Designing a nanobody against a bacterial PIN domain protein

The site on this bacterial PIN domain-containing protein posed a mixed chemical problem. Leucines, prolines and tryptophans, spread over helices and loops, lay alongside several glutamates. A binder had to cover the nonpolar surface while leaving charged and polar groups with either water or a suitable partner. All structures and binding changes described here came from a computational model, and none was observed in an experiment.

Target sequence: MILLDTHIWIRWLLPTDPLPPTLIEQIEQADAVCISSISCWEATMLEKKQRIALPLPIKDWLEEATQCSNVDVLPITCEISQLSGTLPEHHKDPADRIIIATSIIHDLQLMSLDGYFPDYQELSGRLITR

Starting nanobody (VHH): QVQLVESGGGMVQPGGSLRLSCAASGFTVREEFMSWVRRAPGKGPEWVSYIVQYGSKSLYADSVKGRFTISRDNAKNTLYLQMNSLKPEDTALYYCARIDGFGGLSSYWGQGTQVTVSS

Predicted starting complex, target first:
């Protein structure tokens, strides 16, 4: 099971900024793909701020991008929230810290091209960048 | 030069099925986000469905979900739309498109194929 960060999930499902084909192949070949529920919030904010354009209302697109695309949505638990608050300060964005914590708690491979994620020792051996 | 040629439209009764085809030349269908868009009489364009680049994931407008299926054949460089359980409100000119962005004007379109659903 692979956890996608928000930008990987968006770039996979929208023609905004193409993913490398090797990452797309790994997503397609994975037994299961998931996102954090915080990624749904991030997509909503990006659409609201006009940073992405959708062919559907955001609610309908989220349904297509999750349930209908067989992408599992992992909830933010108290344990995940607590861990995200204690992570080293390499990354300050709360959403990205929640995604990192989700990967750790669920023991998942995390796909991301974020420049700060490699600084986390907690992601050693679980970060997919290529 | 980029060309998209739609075919397979026609007249059908409610509840019927049609399969639209879109033959592409000048680019590789597998490498692009590909879409179907329709234009009903007196209305603007309505997005119907798209399929992601390099993959099999497909997204659908709520009005066609469960009835229509987008697919492609990479060997034939061709996009398809299987339309089942057709309704009179599906009557439209159906366009195949290569999508570079949903808010932009950089998409490429064919001339369309007419689908008419009437009793």
């Amino acid at each position: 099971m692979i956890l996608l960060d928000t930008h990987i999930w968006i770039r996979w499902l929208l023609p905004t900024d193409p993913l490398p084909p090797t990452l797309i192949e790994q997503i397609e070949q994975a037994d299961a793909v998931c996102i954090s529920s915080i990624s749904c919030w991030e997509a909503t904010m990006l659409e609201k701020k006009q940073r992405i354009a959708l062919p559907l209302p955001i609610k309908d697109w989220l349904e297509e991008a999750t349930q209908c695309s067989n992408v599992d949505v992992l909830p933010i638990t108290c344990e995940i929230s607590q861990l995200s608050g204690t992570l080293p300060e390499h990354h300050k964005d709360p959403a990205d810290r929640i995604i990192i914590a989700t990967s750790i708690i669920h023991d998942l491979q995390l796909m991301s091209l974020d420049g700060y994620f490699p600084d986390y020792q907690e992601l050693s051996g679980r970060l997919i960048t290529r | 030069q980029v060309q998209l040629v739609e075919s397979g439209g026609g007249m059908v009764q409610p509840g019927g099925s049609l399969r639209l085809s879109c033959a592409a030349s000048g680019f590789t269908v597998r490498e692009e986000f590909m879409s179907w868009v329709r234009r009903a009489p007196g209305k603007g364009p309505e997005w119907v469905s798209y399929i992601v680049q390099y993959g099999s994931k497909s997204l659908y407008a709520d009005s066609v979900k469960g009835r229509f299926t987008i697919s492609r054949d990479n060997a034939k460089n061709t996009l398809y739309l299987q339309m089942n359980s057709l309704k009179p409100e599906d009557t439209a000119l159906y366009y195949c498109a290569r999508i570079d962005g949903f808010g932009g004007l950089s998409s490429y379109w064919g001339q369309g194929t007419q689908v008419t659903v009437s009793s």

Residues are numbered sequentially along each chain, not by an antibody scheme. Each round mutated the current lead, meaning the best design up to that point.

Round 1. V52I lengthened a CDR2 valine that rested against target L13. The predicted change in binding was an increase, and the variant became the current lead. Isoleucine kept the L13 contact and also reached target W12. Its extra carbon probably filled some space beside this hydrophobic stretch of helix while preserving the branched shape of valine.

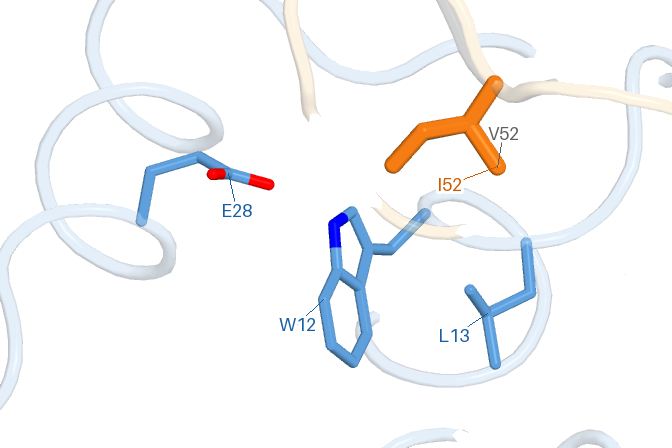
V52I beside target W12, L13 and E28, with the old side chain in gray, the new one in orange and target residues in blue. Each close-up shows one of several predicted models, with close polar atoms joined by dashes; the text counts only contacts that most of the models share.

Round 2. Y54V replaced a CDR2 tyrosine that lay against target P21 and I24. Going by the prediction, it probably impaired binding, so the tyrosine stayed. Valine still touched both residues, while binder F33 gained a contact with target P18 and binder Q53 a hydrogen bond to the backbone of target L19. Those contacts did not explain the loss, although valine may have covered the patch less fully than a ring.

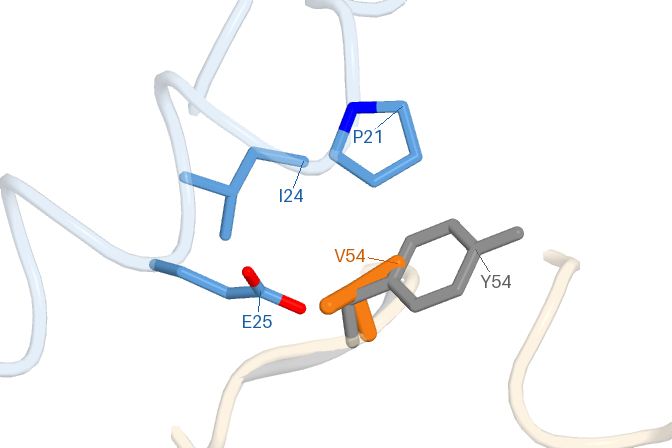
Y54V with target P21, I24 and E25.

Round 3. G55N added a side chain to a CDR2 glycine that only grazed target E28. In the model, this appeared to compromise binding, and it was dropped. Asparagine made just marginal contact with target W12 and E28. Meanwhile binder S56 lost its hydrogen bonds to E28, and binder K57 lost contact with target L13. Glycine may have allowed a loop shape that held those neighbors in place.

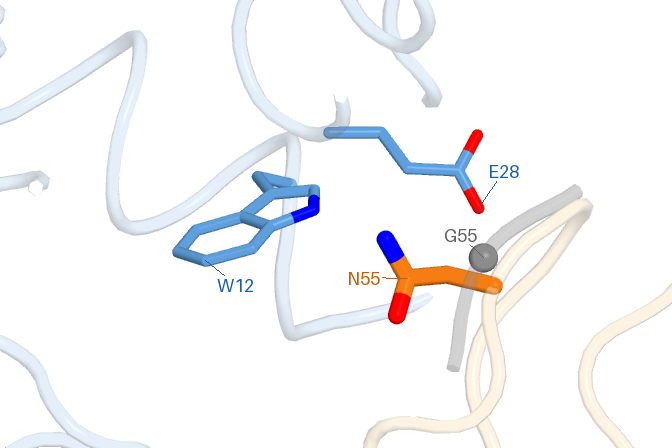
G55N near target W12 and E28.

Round 4. I52V+K57L shortened the CDR2 residue touching target W12 and L13, and replaced a CDR2 lysine that lay along target W12, L13 and S69 and hydrogen-bonded to the S69 backbone. Adding the pair was expected to weaken binding, and the lead stood. Valine gave up W12, while leucine kept the lysine's packing but not its hydrogen bond. The bonds from binder S56 to target E28 also went, as did the salt bridge from binder K65 to target E63. Undoing round 1 probably cost something, so the share due to K57L was unclear.

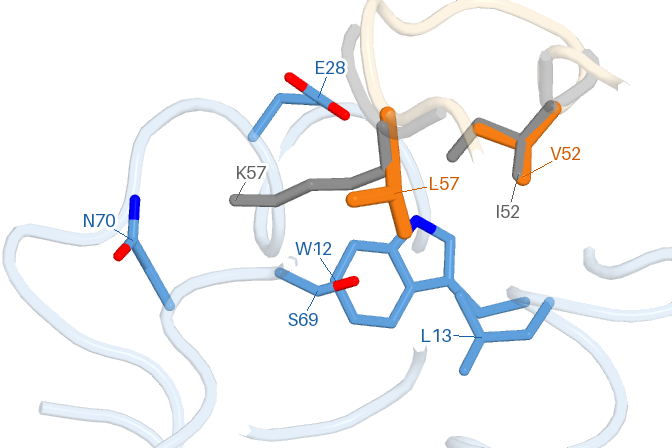
I52V+K57L with target W12, L13, E28, S69 and N70.

Round 5. Y50W+Y54R changed two CDR2 tyrosines. Y50 touched target L13 and P55 and hydrogen-bonded to the L13 backbone and target W61, while Y54 covered target P21 and I24. The computed effect on binding was a large decrease, and the pair was discarded. The model could not place this variant reliably. Tryptophan is bulkier than tyrosine and lacks its hydroxyl, and arginine would bring charge to a nonpolar patch, so either could have been responsible.

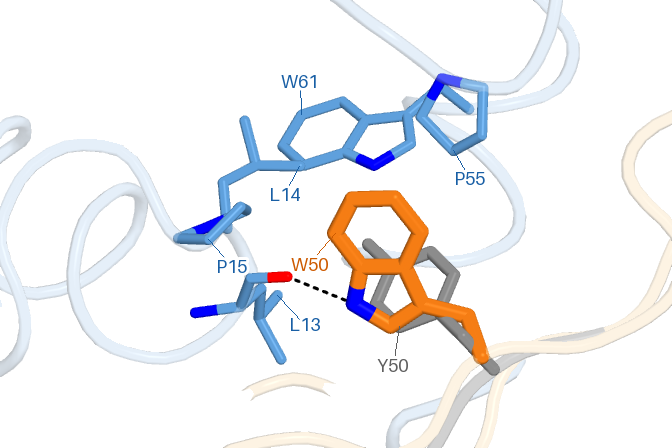
Y50W with target L13, L14, P15, P55 and W61.

Round 6. K57E reversed the charge of the CDR2 lysine that contacted target W12, L13 and S69. By the model's estimate, it probably impaired binding severely, and K57 was retained. No dependable binding geometry emerged. A glutamate side chain cannot donate a hydrogen bond to a backbone carbonyl, and nearby target E28 may have repelled it. Leucine in round 4 had also lacked that donor.

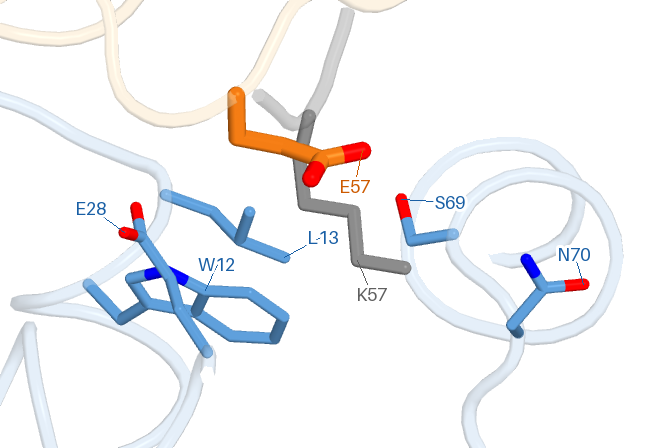
K57E among target W12, L13, E28, S69 and N70.

Round 7. D100E+G101D altered adjacent CDR3 residues, each of which only brushed target P15. In the calculations, the pair appeared to boost binding, and both mutations joined the current lead. E100 stayed at the fringe of target P15 and T16, while D101 formed a hydrogen bond to T16. That bond may have helped, but so might a change in loop shape or flexibility on replacing glycine. Neither mutation was tested alone.

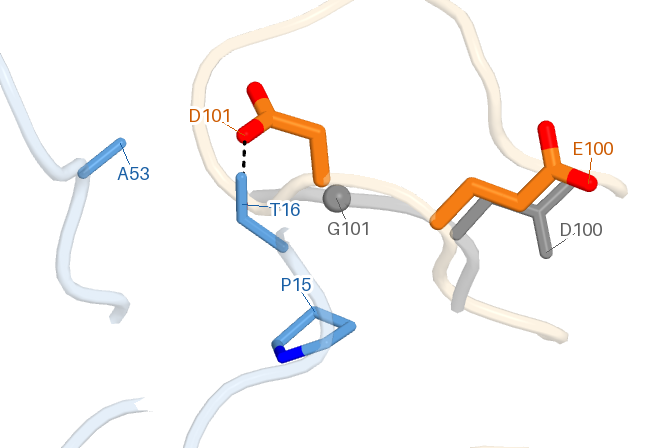
D100E+G101D beside target P15, T16 and A53.

Round 8. F102L removed a CDR3 ring that spanned target L14 and P15 in one loop and target A53 and P55 in another. This was expected to make binding much weaker, and it was not kept. Leucine no longer reached A53, and binder D101 lost its bond to target T16, although binder I99 gained contact with P15. The smaller side chain probably bridged the two loops less well.

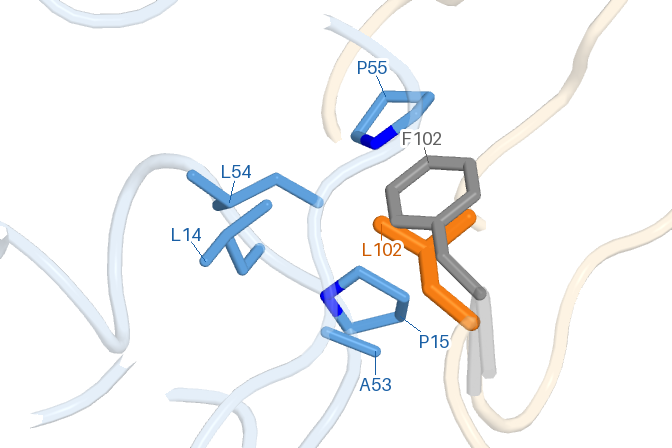
F102L with target L14, P15, A53, L54 and P55.

Round 9. F33S put serine in place of the CDR1 phenylalanine that sat against target L13, L14 and P15. The predicted change in binding was a steep drop, leaving the lead unchanged. The modelled complex was too uncertain to read contacts from. A small polar side chain would presumably have left this hydrophobic surface poorly covered.

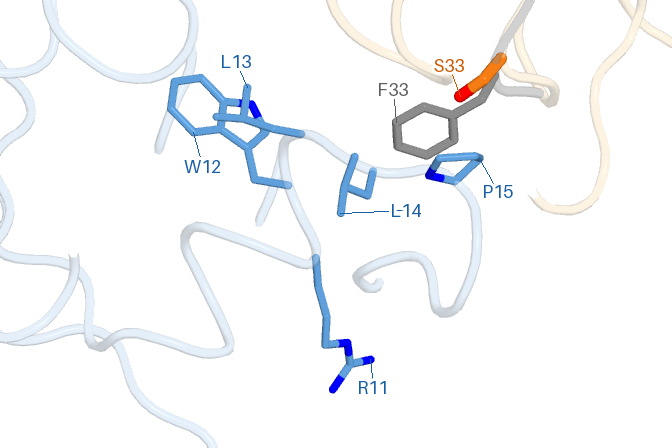
F33S with target R11, W12, L13, L14 and P15.

Round 10. Q53A+G103A+S107N changed a CDR2 glutamine that leaned on target I24, a CDR3 glycine that skimmed target A53, and a CDR3 serine with no persistent target contact. According to the prediction, the combination probably improved binding, and it became the current lead. Binder A53 now only grazed I24, A103 remained marginal and N107 found no steady partner. Binder D101 even lost its hydrogen bond to target T16. The contacts did not account for the gain, and no single mutation could be credited.

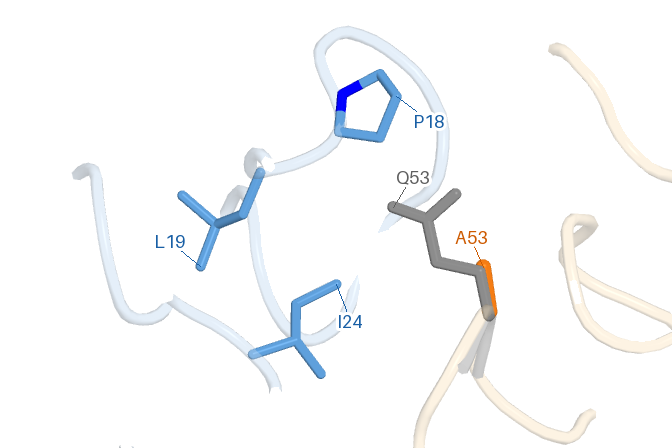
Q53A near target P18, L19 and I24.

Round 11. E100D+D101G restored the original residues at two CDR3 positions. Both were in light contact with target P15 and T16, and D101 also with target A53. In the model, the reversal appeared to compromise binding badly, so E100 and D101 stayed. The restored residues remained peripheral, and binder F102 gained a contact with target L54. Since the T16 hydrogen bond was already absent from the lead, its loss could not be the explanation. An effect on CDR3 conformation seemed more plausible.

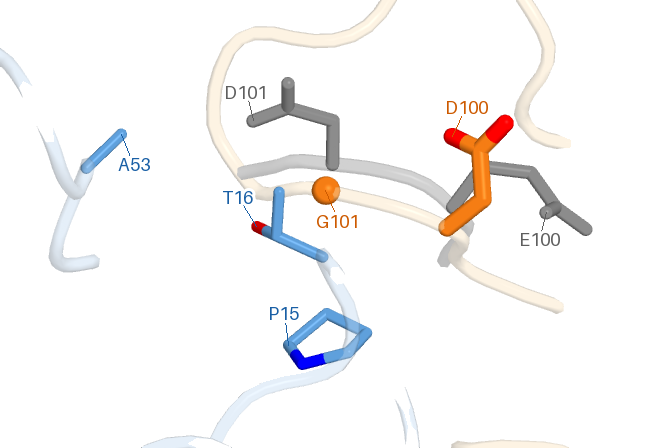
E100D+D101G beside target P15, T16 and A53.

Round 12. F33L exchanged the CDR1 ring on target L13, L14 and P15 for an aliphatic side chain. Adding it was predicted to weaken binding greatly, and it was set aside. Leucine held L14 and P15 but missed L13, and binder K57 no longer nestled against target L13 and S69. Together with F33S, this suggested that the position needed the reach and flat face of a ring as well as hydrophobicity.

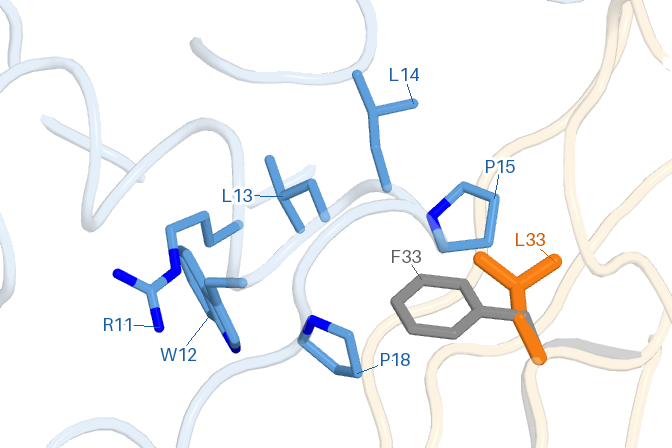
F33L with target R11 through P15 and P18.

Round 13. F33W+E100R+F102I changed the CDR1 ring on target L13, L14 and P15, the CDR3 glutamate near target P15 and T16, and the CDR3 ring on target L14, P15, A53 and P55. The computed result was a large decrease in binding, and none of the three was carried forward. W33 added target W12 to the old contacts, R100 only brushed P15, and I102 traded L14 for target L54. Losing the ring at 102 may have mattered, but so might the bulkier tryptophan or the charge reversal.

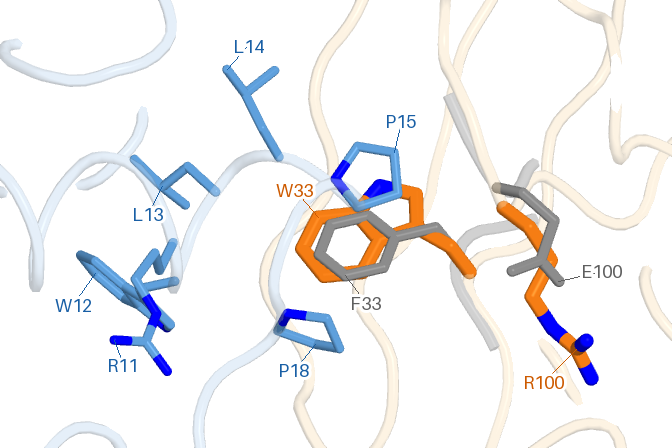
F33W+E100R with target R11 through P15 and P18.

Round 14. F102I alone replaced the CDR3 phenylalanine contacting target L14, P15, A53 and P55. As modelled, it probably impaired binding heavily, and F102 remained. Isoleucine retained only P15 and A53. As with leucine, a branched aliphatic side chain seemed unable to fill the space between the target loops. This mutation could have sufficed for the loss in round 13, which left the effects of F33W and E100R unresolved.

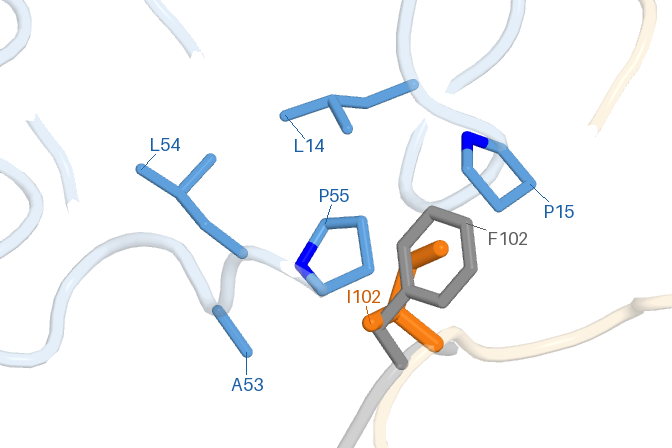
F102I with target L14, P15, A53, L54 and P55.

Round 15. F33K+G55A+F102W involved all three CDRs. Binder F33 covered target L13, L14 and P15, G55 lightly touched target I24 and E28, and F102 met target L14, P15, A53 and P55. In the calculations, the combination appeared to compromise binding severely, and it was rejected. No trustworthy arrangement of the complex was found. A charge on hydrophobic surface, a restricted CDR2 backbone and an oversized ring were all possible causes.

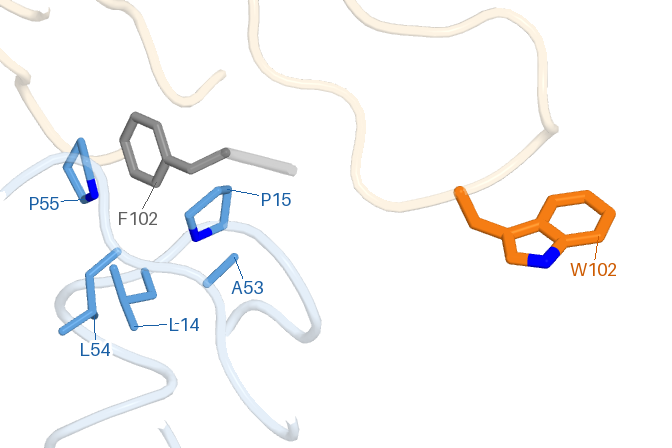
F102W, with the variant laid onto the earlier design's pose, beside target L14, P15, A53, L54 and P55.

The best design overall was the lead from round 10, carrying V52I+Q53A+D100E+G101D+G103A+S107N. It was predicted to bind far better than the starting nanobody, and its interface was modelled with confidence.

Final sequence: QVQLVESGGGMVQPGGSLRLSCAASGFTVREEFMSWVRRAPGKGPEWVSYIIAYGSKSLYADSVKGRFTISRDNAKNTLYLQMNSLKPEDTALYYCARIEDFAGLSNYWGQGTQVTVSS

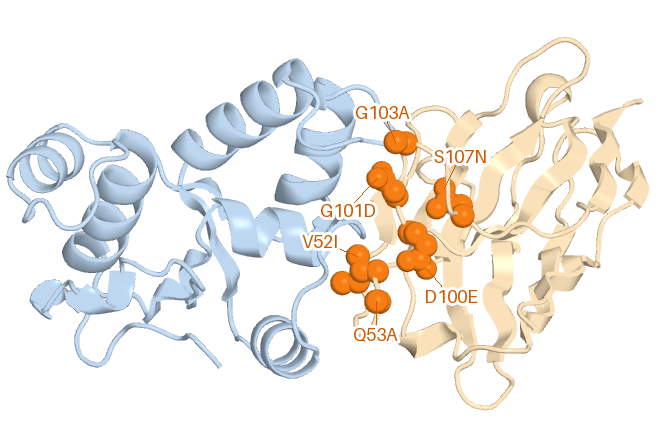
The final complex, with the target in pale blue, the binder in pale orange and side chains that differ from the start as orange spheres.

For this target, the predictions favored a binder with an aromatic center: F33 over target L13, L14 and P15, and F102 bridging target L14 and P15 to target A53 and P55. In CDR2, they preferred isoleucine to valine at 52, against target W12 and L13, and tyrosine to valine at 54, over target P21 and I24. Binder Y50 combined a ring with hydrogen bonds to target L13 and W61, though it was never changed alone.

Around that center, the favored design used polar side chains: binder K57 bonded to the backbone of target S69, S56 to target E28, and framework K65 to target E63 and E64. The last two were never mutated. The predictions also favored binder E100 with D101, and binder A53 with A103 and N107, but only as groups and with little direct contact. They argued against smaller or nonaromatic residues at binder positions 33 and 102, a negative charge at 57, and giving up the glycine at 55.